How does a protein grip a surface crowded with charges of both signs? On this putative quinol monooxygenase from Plasticicumulans sp., the site spans helices and strand, mixing long charged side chains with a tryptophan and several leucines. A nanobody must cover the greasy parts without stranding the charges.

Target: MLTVIARIEARPEFAACLKQAMLALLAPTRAEPGCLAYELLESSDDPALIFFHERWADRDALEAHWQSAHLLAYRDATKGWIDRRELTVLRPVEP

Starting nanobody: QVQLQESGGGLVQAGGSLRLSCAASEHSDSVLQTGWFRQAPGKEREFVAAIEVFFGDTYYADSVKGRFTISRDNAKRTQYLQMSSLKPEDTAVYYCAASEKISTRPTPEEFAYWGQGTQVTVSS

All structures and binding effects here are computed, and only experiments could confirm them. Numbering runs sequentially along each chain, without an antibody scheme. Mutations are always in the nanobody, and each variant is compared with the working design, the best so far.

Problem: S30 and V31 make no steady contact, F55 lies against target W66 and R75, and R105 touches R84 and hydrogen-bonds to the D83 backbone. What do S30Q, V31I, F55I and R105H do?

Solution: They are expected to enhance affinity, and this becomes the working design. I55 meets target L72 and R75, H105 keeps only R84, Q30 grazes R59 and R91, and I31 stays free. Isoleucine may suit the leucine surface, though no mutation is isolated.

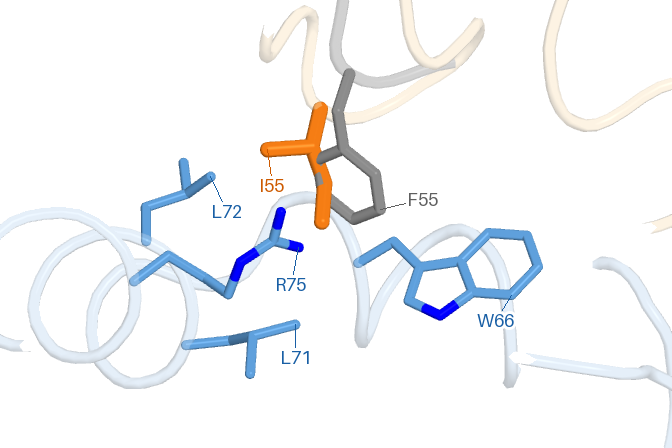
F55I near target W66, L71, L72 and R75, with the old side chain gray, the new orange and the target blue. These views use one predicted model apiece and draw its polar contacts as dashes; the description keeps to bonds found in a majority of the models.

Problem: L32 touches target W66 and V89, while E110 sits near the like-charged E86. What follows from L32I and E110N?

Solution: The variant is predicted to bind better, so both are kept. I32 retains only W66, and N110 has no steady partner. Relief of charge repulsion may outweigh the lost packing.

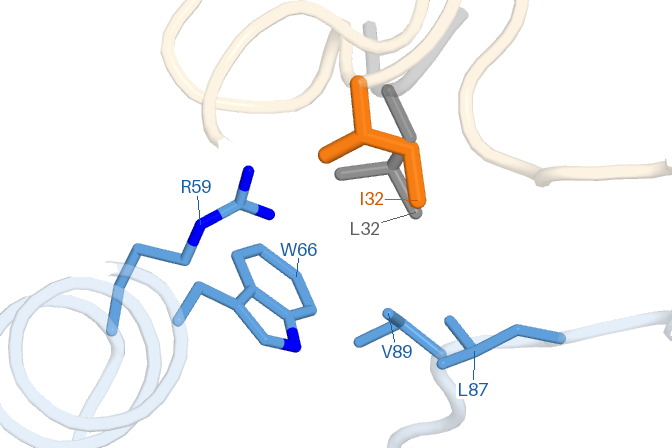
L32I near target R59, W66, L87 and V89.

Problem: F54 rests on target E63 and W66, and I55 on L72 and R75. How do F54M and I55T fare?

Solution: The pair ranks lower and is dropped. M54 keeps its partners and adds Q67, but T55 only brushes the target. Losing the nonpolar contact with L72 may be the cost.

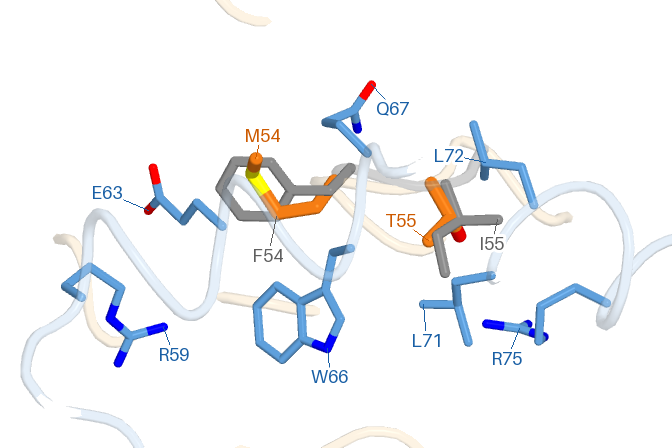
F54M and I55T near target E63, W66, Q67, L72 and R75.

Problem: Neither S99 nor F111 steadily touches the target. Do S99G and F111Y matter?

Solution: This variant is expected to be a stronger binder and becomes the working design. Neither new residue makes contact, but nanobody E100 gains a salt bridge to target R59, while E52 loses its bridge to R85. Glycine may let the CDR3 loop settle differently.

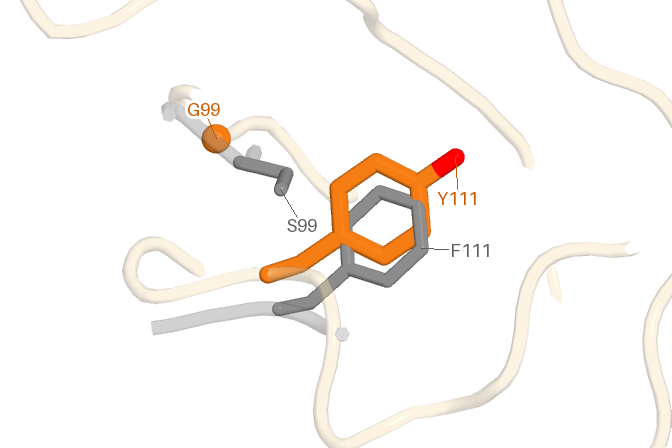
S99G and F111Y, with no target residue close enough to draw.

Problem: I32 touches target W66, E100 pairs with R59, K101 pairs with E86, and T104 packs on R84 and R85, hydrogen-bonding to the R85 backbone. What about I32F, E100R, K101T and T104Q?

Solution: Together they are expected to reduce affinity. The pose shifts: F32 adds target L87 and V89, R100 pairs with E86, T101 hydrogen-bonds to E86, and Q104 moves to K79. The new contacts apparently cannot replace the original strand pairing.

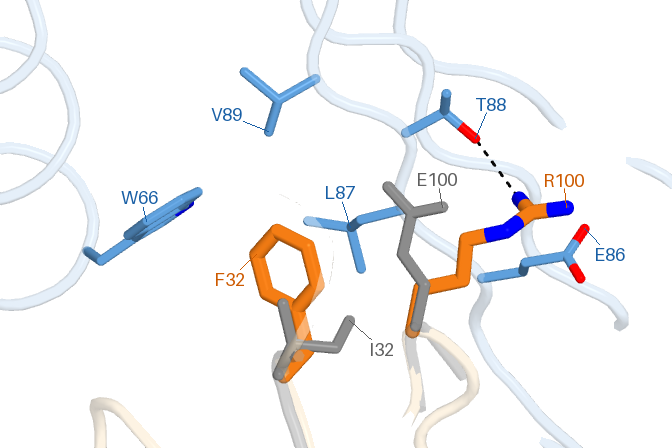
E100R and I32F near target W66, E86, L87, T88 and V89, with the old binder laid onto the new pose.

Problem: With K101 bridging to target E86 and T104 against R84 and R85, what do K101L and T104Y bring?

Solution: The variant is predicted to bind far worse, and no reliable pose emerges. Leucine cannot form the salt bridge, and tyrosine may crowd the strand.

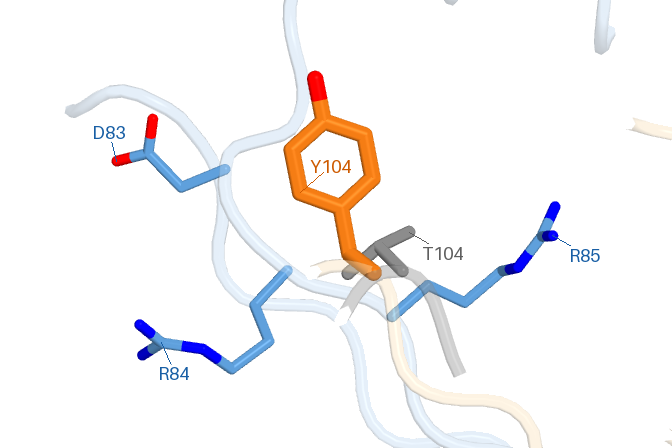
T104Y near target D83, R84 and R85.

Problem: E52 pairs with target R75, and T104 lies along R84 and R85. How do E52D and T104F compare?

Solution: They rank far lower, with no trustworthy placement. Aspartate has less reach, and phenylalanine trades a hydroxyl for bulk; either could contribute.

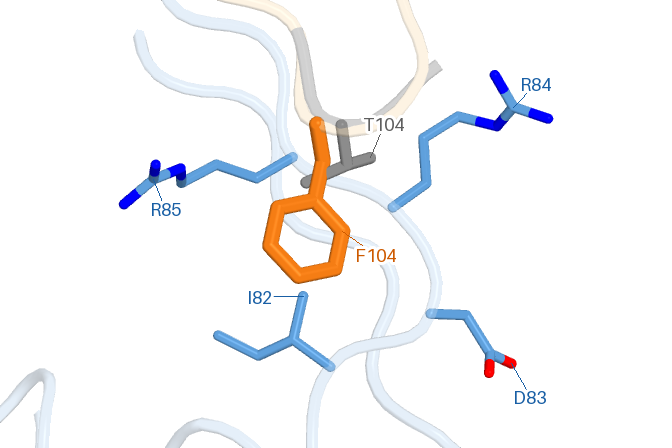
T104F near target I82, D83, R84 and R85.

Problem: D29 and E100 contact target R59, I55 touches L72 and R75, and I102 pairs backbones with L87. What happens with D29S, I55V, E100G and I102F?

Solution: A much weaker binder is expected. S29, V55 and F102 preserve the main contacts, but G100 touches nothing and nanobody K101 lets go of target E86. The lost salt bridges are plausible causes.

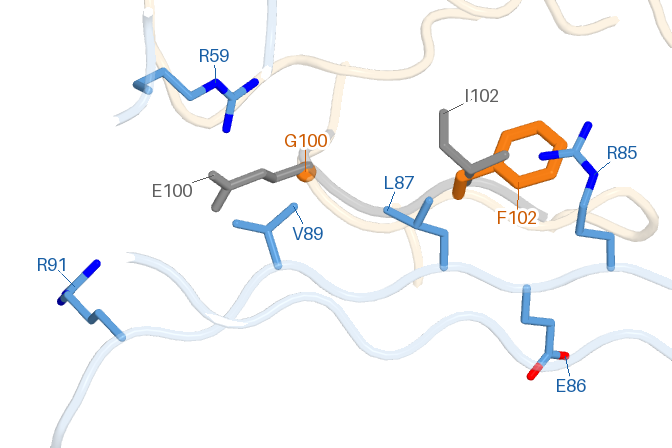
I102F and E100G near target R59, R85, E86, L87 and V89.

Problem: S28 and Y111 have no steady partners, E100 touches target R59 and V89, and H105 rests on R84. What do S28A, E100D, H105R and Y111F do?

Solution: The set is expected to reduce affinity sharply. R105 regains the target D83 backbone, and A28 and F111 stay free, but D100 merely grazes V89. Aspartate may be too short to reach R59.

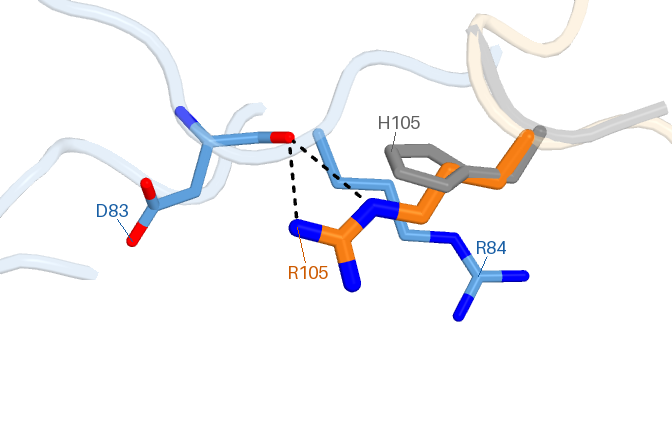
H105R near target D83 and R84.

Problem: F54 now covers target E63, W66 and Q67, and K101 pairs with E86. What is the effect of F54I and K101Q?

Solution: This variant is predicted to bind worse. I54 keeps the same partners, but Q101 turns to target T88, and nanobody E100 also loses R59. Weaker charge pairing may explain it.

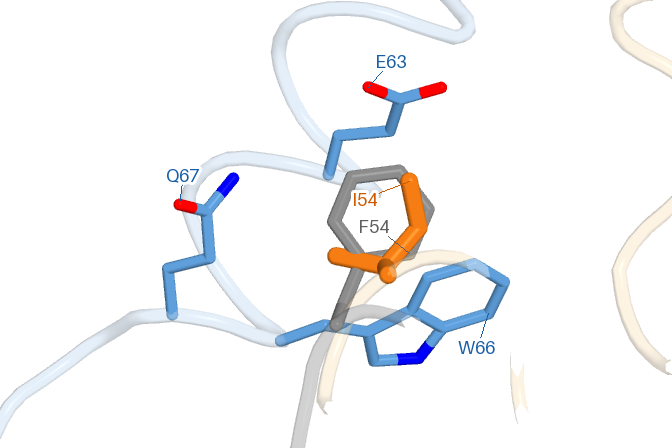
F54I near target E63, W66 and Q67.

Problem: D29 and E100 meet target R59, I55 meets L72 and R75, and T104 meets R84 and R85. Where do D29Y, I55Y, E100Q and T104S rank?

Solution: They rank far lower. Y55 adds a hydrogen bond to target D76, but Y29 and S104 keep their hydrogen bonds without the packing, and Q100 loses R59. Threonine's methyl and glutamate's charge may both be missed.

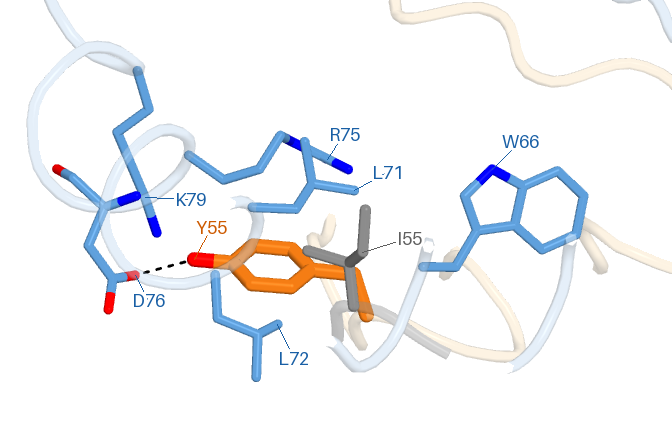
I55Y near target W66, L72, R75 and D76.

Problem: I55 leans on target L72 and R75, and T104 hydrogen-bonds to R85. What about I55P and T104V?

Solution: Far worse binding is predicted, without a dependable pose. Valine copies threonine's shape but lacks its hydroxyl, while proline may distort CDR2.

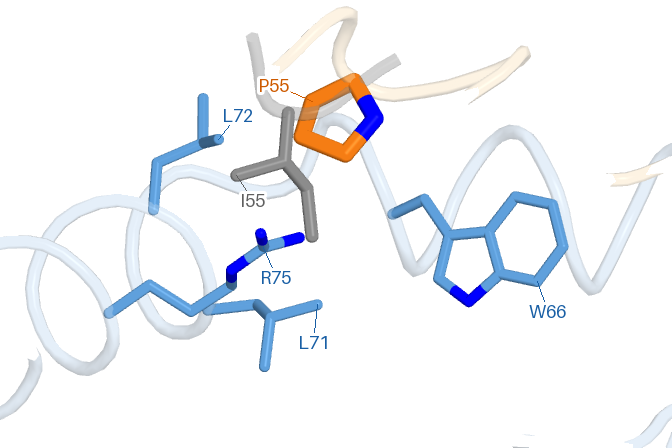
I55P near target W66, L71, L72 and R75.

Problem: F54 covers target W66, D57 bridges to R75 and K79, and T104 and H105 touch R84. What follows from F54N, D57K, T104D and H105Y?

Solution: The variant is expected to be a far weaker binder, and its placement is uncertain. Among several possible causes, K57 would bring positive charge toward a positive patch.

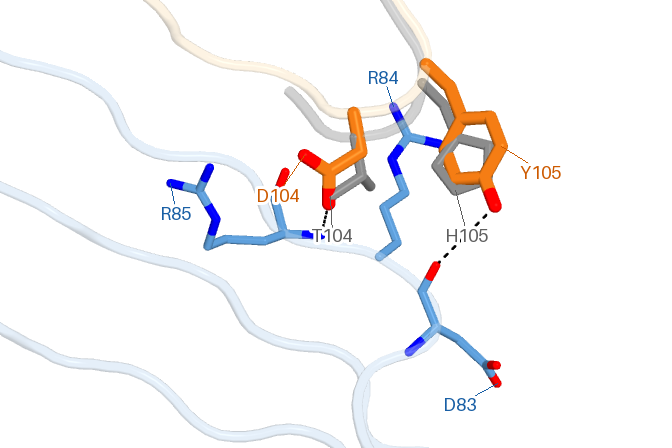
T104D and H105Y near target D83, R84 and R85.

Problem: F54 touches target W66, D57 pairs with R75 and K79, E100 pairs with R59, and S103 hydrogen-bonds to E86. How do F54S, D57N, E100D and S103R fare?

Solution: They are expected to reduce affinity greatly, and no convincing pose appears. Removing both a ring and an acid probably weakens the grip on the helices.

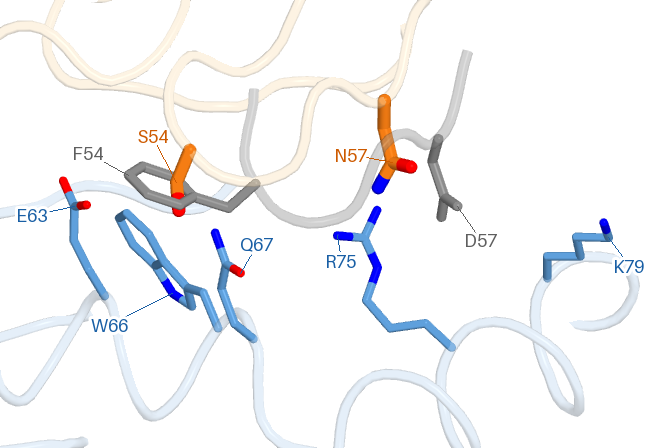
F54S and D57N near target E63, W66, Q67, R75 and K79.

Problem: F54 spans target E63, W66 and Q67, and D57 engages R75 and K79. What do F54T and D57A change?

Solution: The variant ranks lower. T54 keeps target W66 and Q67 but loses E63, and A57 scarcely reaches R75. Less covered surface and missing salt bridges likely share the cost.

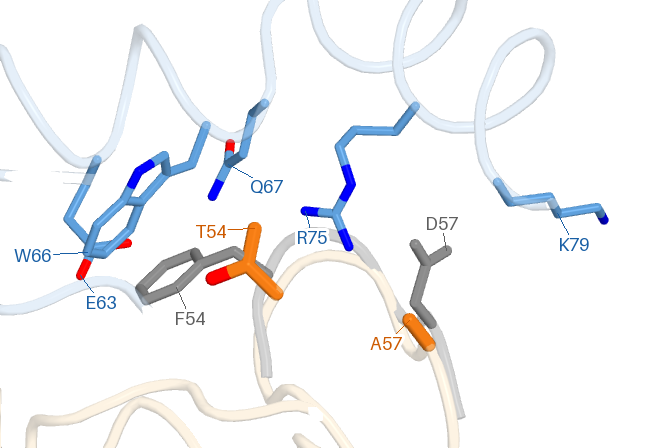
F54T and D57A near target E63, W66, Q67, R75 and K79.

Problem: F54, I55, I102 and S103 touch target W66, L72, L87 and E86, respectively. What happens with F54L, I55Y, I102N and S103R?

Solution: This one is predicted to bind much worse, with no credible pose to inspect. Asparagine may suit L87 poorly, and arginine may crowd the strand.

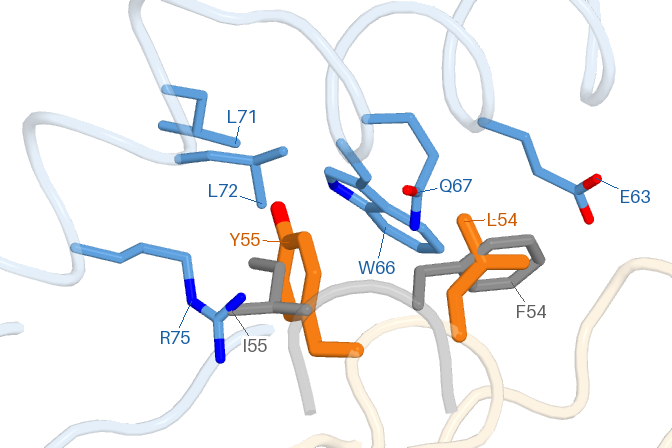
I55Y and F54L near target E63, W66, Q67, L72 and R75.

Problem: E52 pairs with target R75, and F54 lies over E63, W66 and Q67. What do E52D and F54M do?

Solution: A far weaker binder is expected. D52 still bridges to target R75 and M54 stays on E63 and W66, yet nanobody I55 loses L72, Y59 loses R75 and E100 loses R59. Conservative changes may unsettle other contacts, though these hardly explain so large a drop.

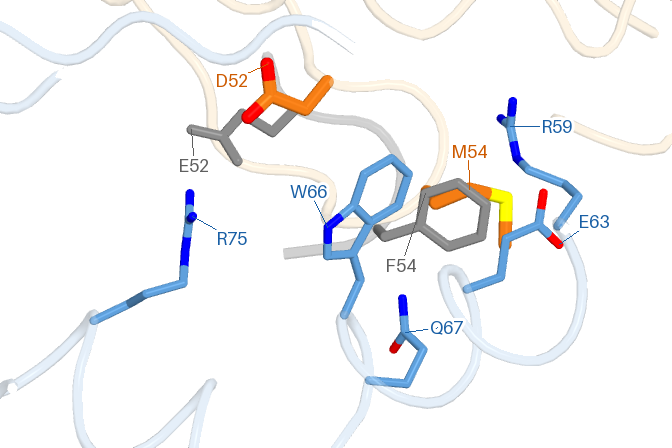
F54M and E52D near target R59, E63, W66, Q67 and R75.

The best design overall carries S30Q, V31I, L32I, F55I, S99G, R105H, E110N and F111Y. It is predicted to bind far better than the start, with a confidently modelled interface.

Final nanobody: QVQLQESGGGLVQAGGSLRLSCAASEHSDQIIQTGWFRQAPGKEREFVAAIEVFIGDTYYADSVKGRFTISRDNAKRTQYLQMSSLKPEDTAVYYCAAGEKISTHPTPENYAYWGQGTQVTVSS

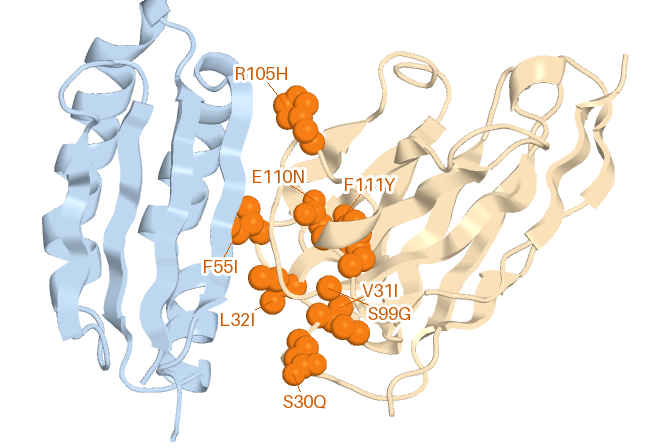
The final complex, with the target pale blue, the nanobody pale orange and the changed side chains as orange spheres.

What does this target want? Along its strand, the predictions favor backbone pairing from nanobody I102 and T104 to target L87 and R85, with threonine supplying both a hydroxyl and compact packing. On its helices, they favor nonpolar cover: F54 and I32 over target W66, and I55 against L72. They also favor matched charges with enough reach: nanobody E100 for target R59, E52 for R75, D57 for R75 and K79, and K101 for E86.

The predictions discourage replacing F54 or T104, shortening or neutralizing those charged side chains, and leaving an acid at nanobody position 110 near target E86. Because mutations always come in groups here, each single-position preference remains an inference.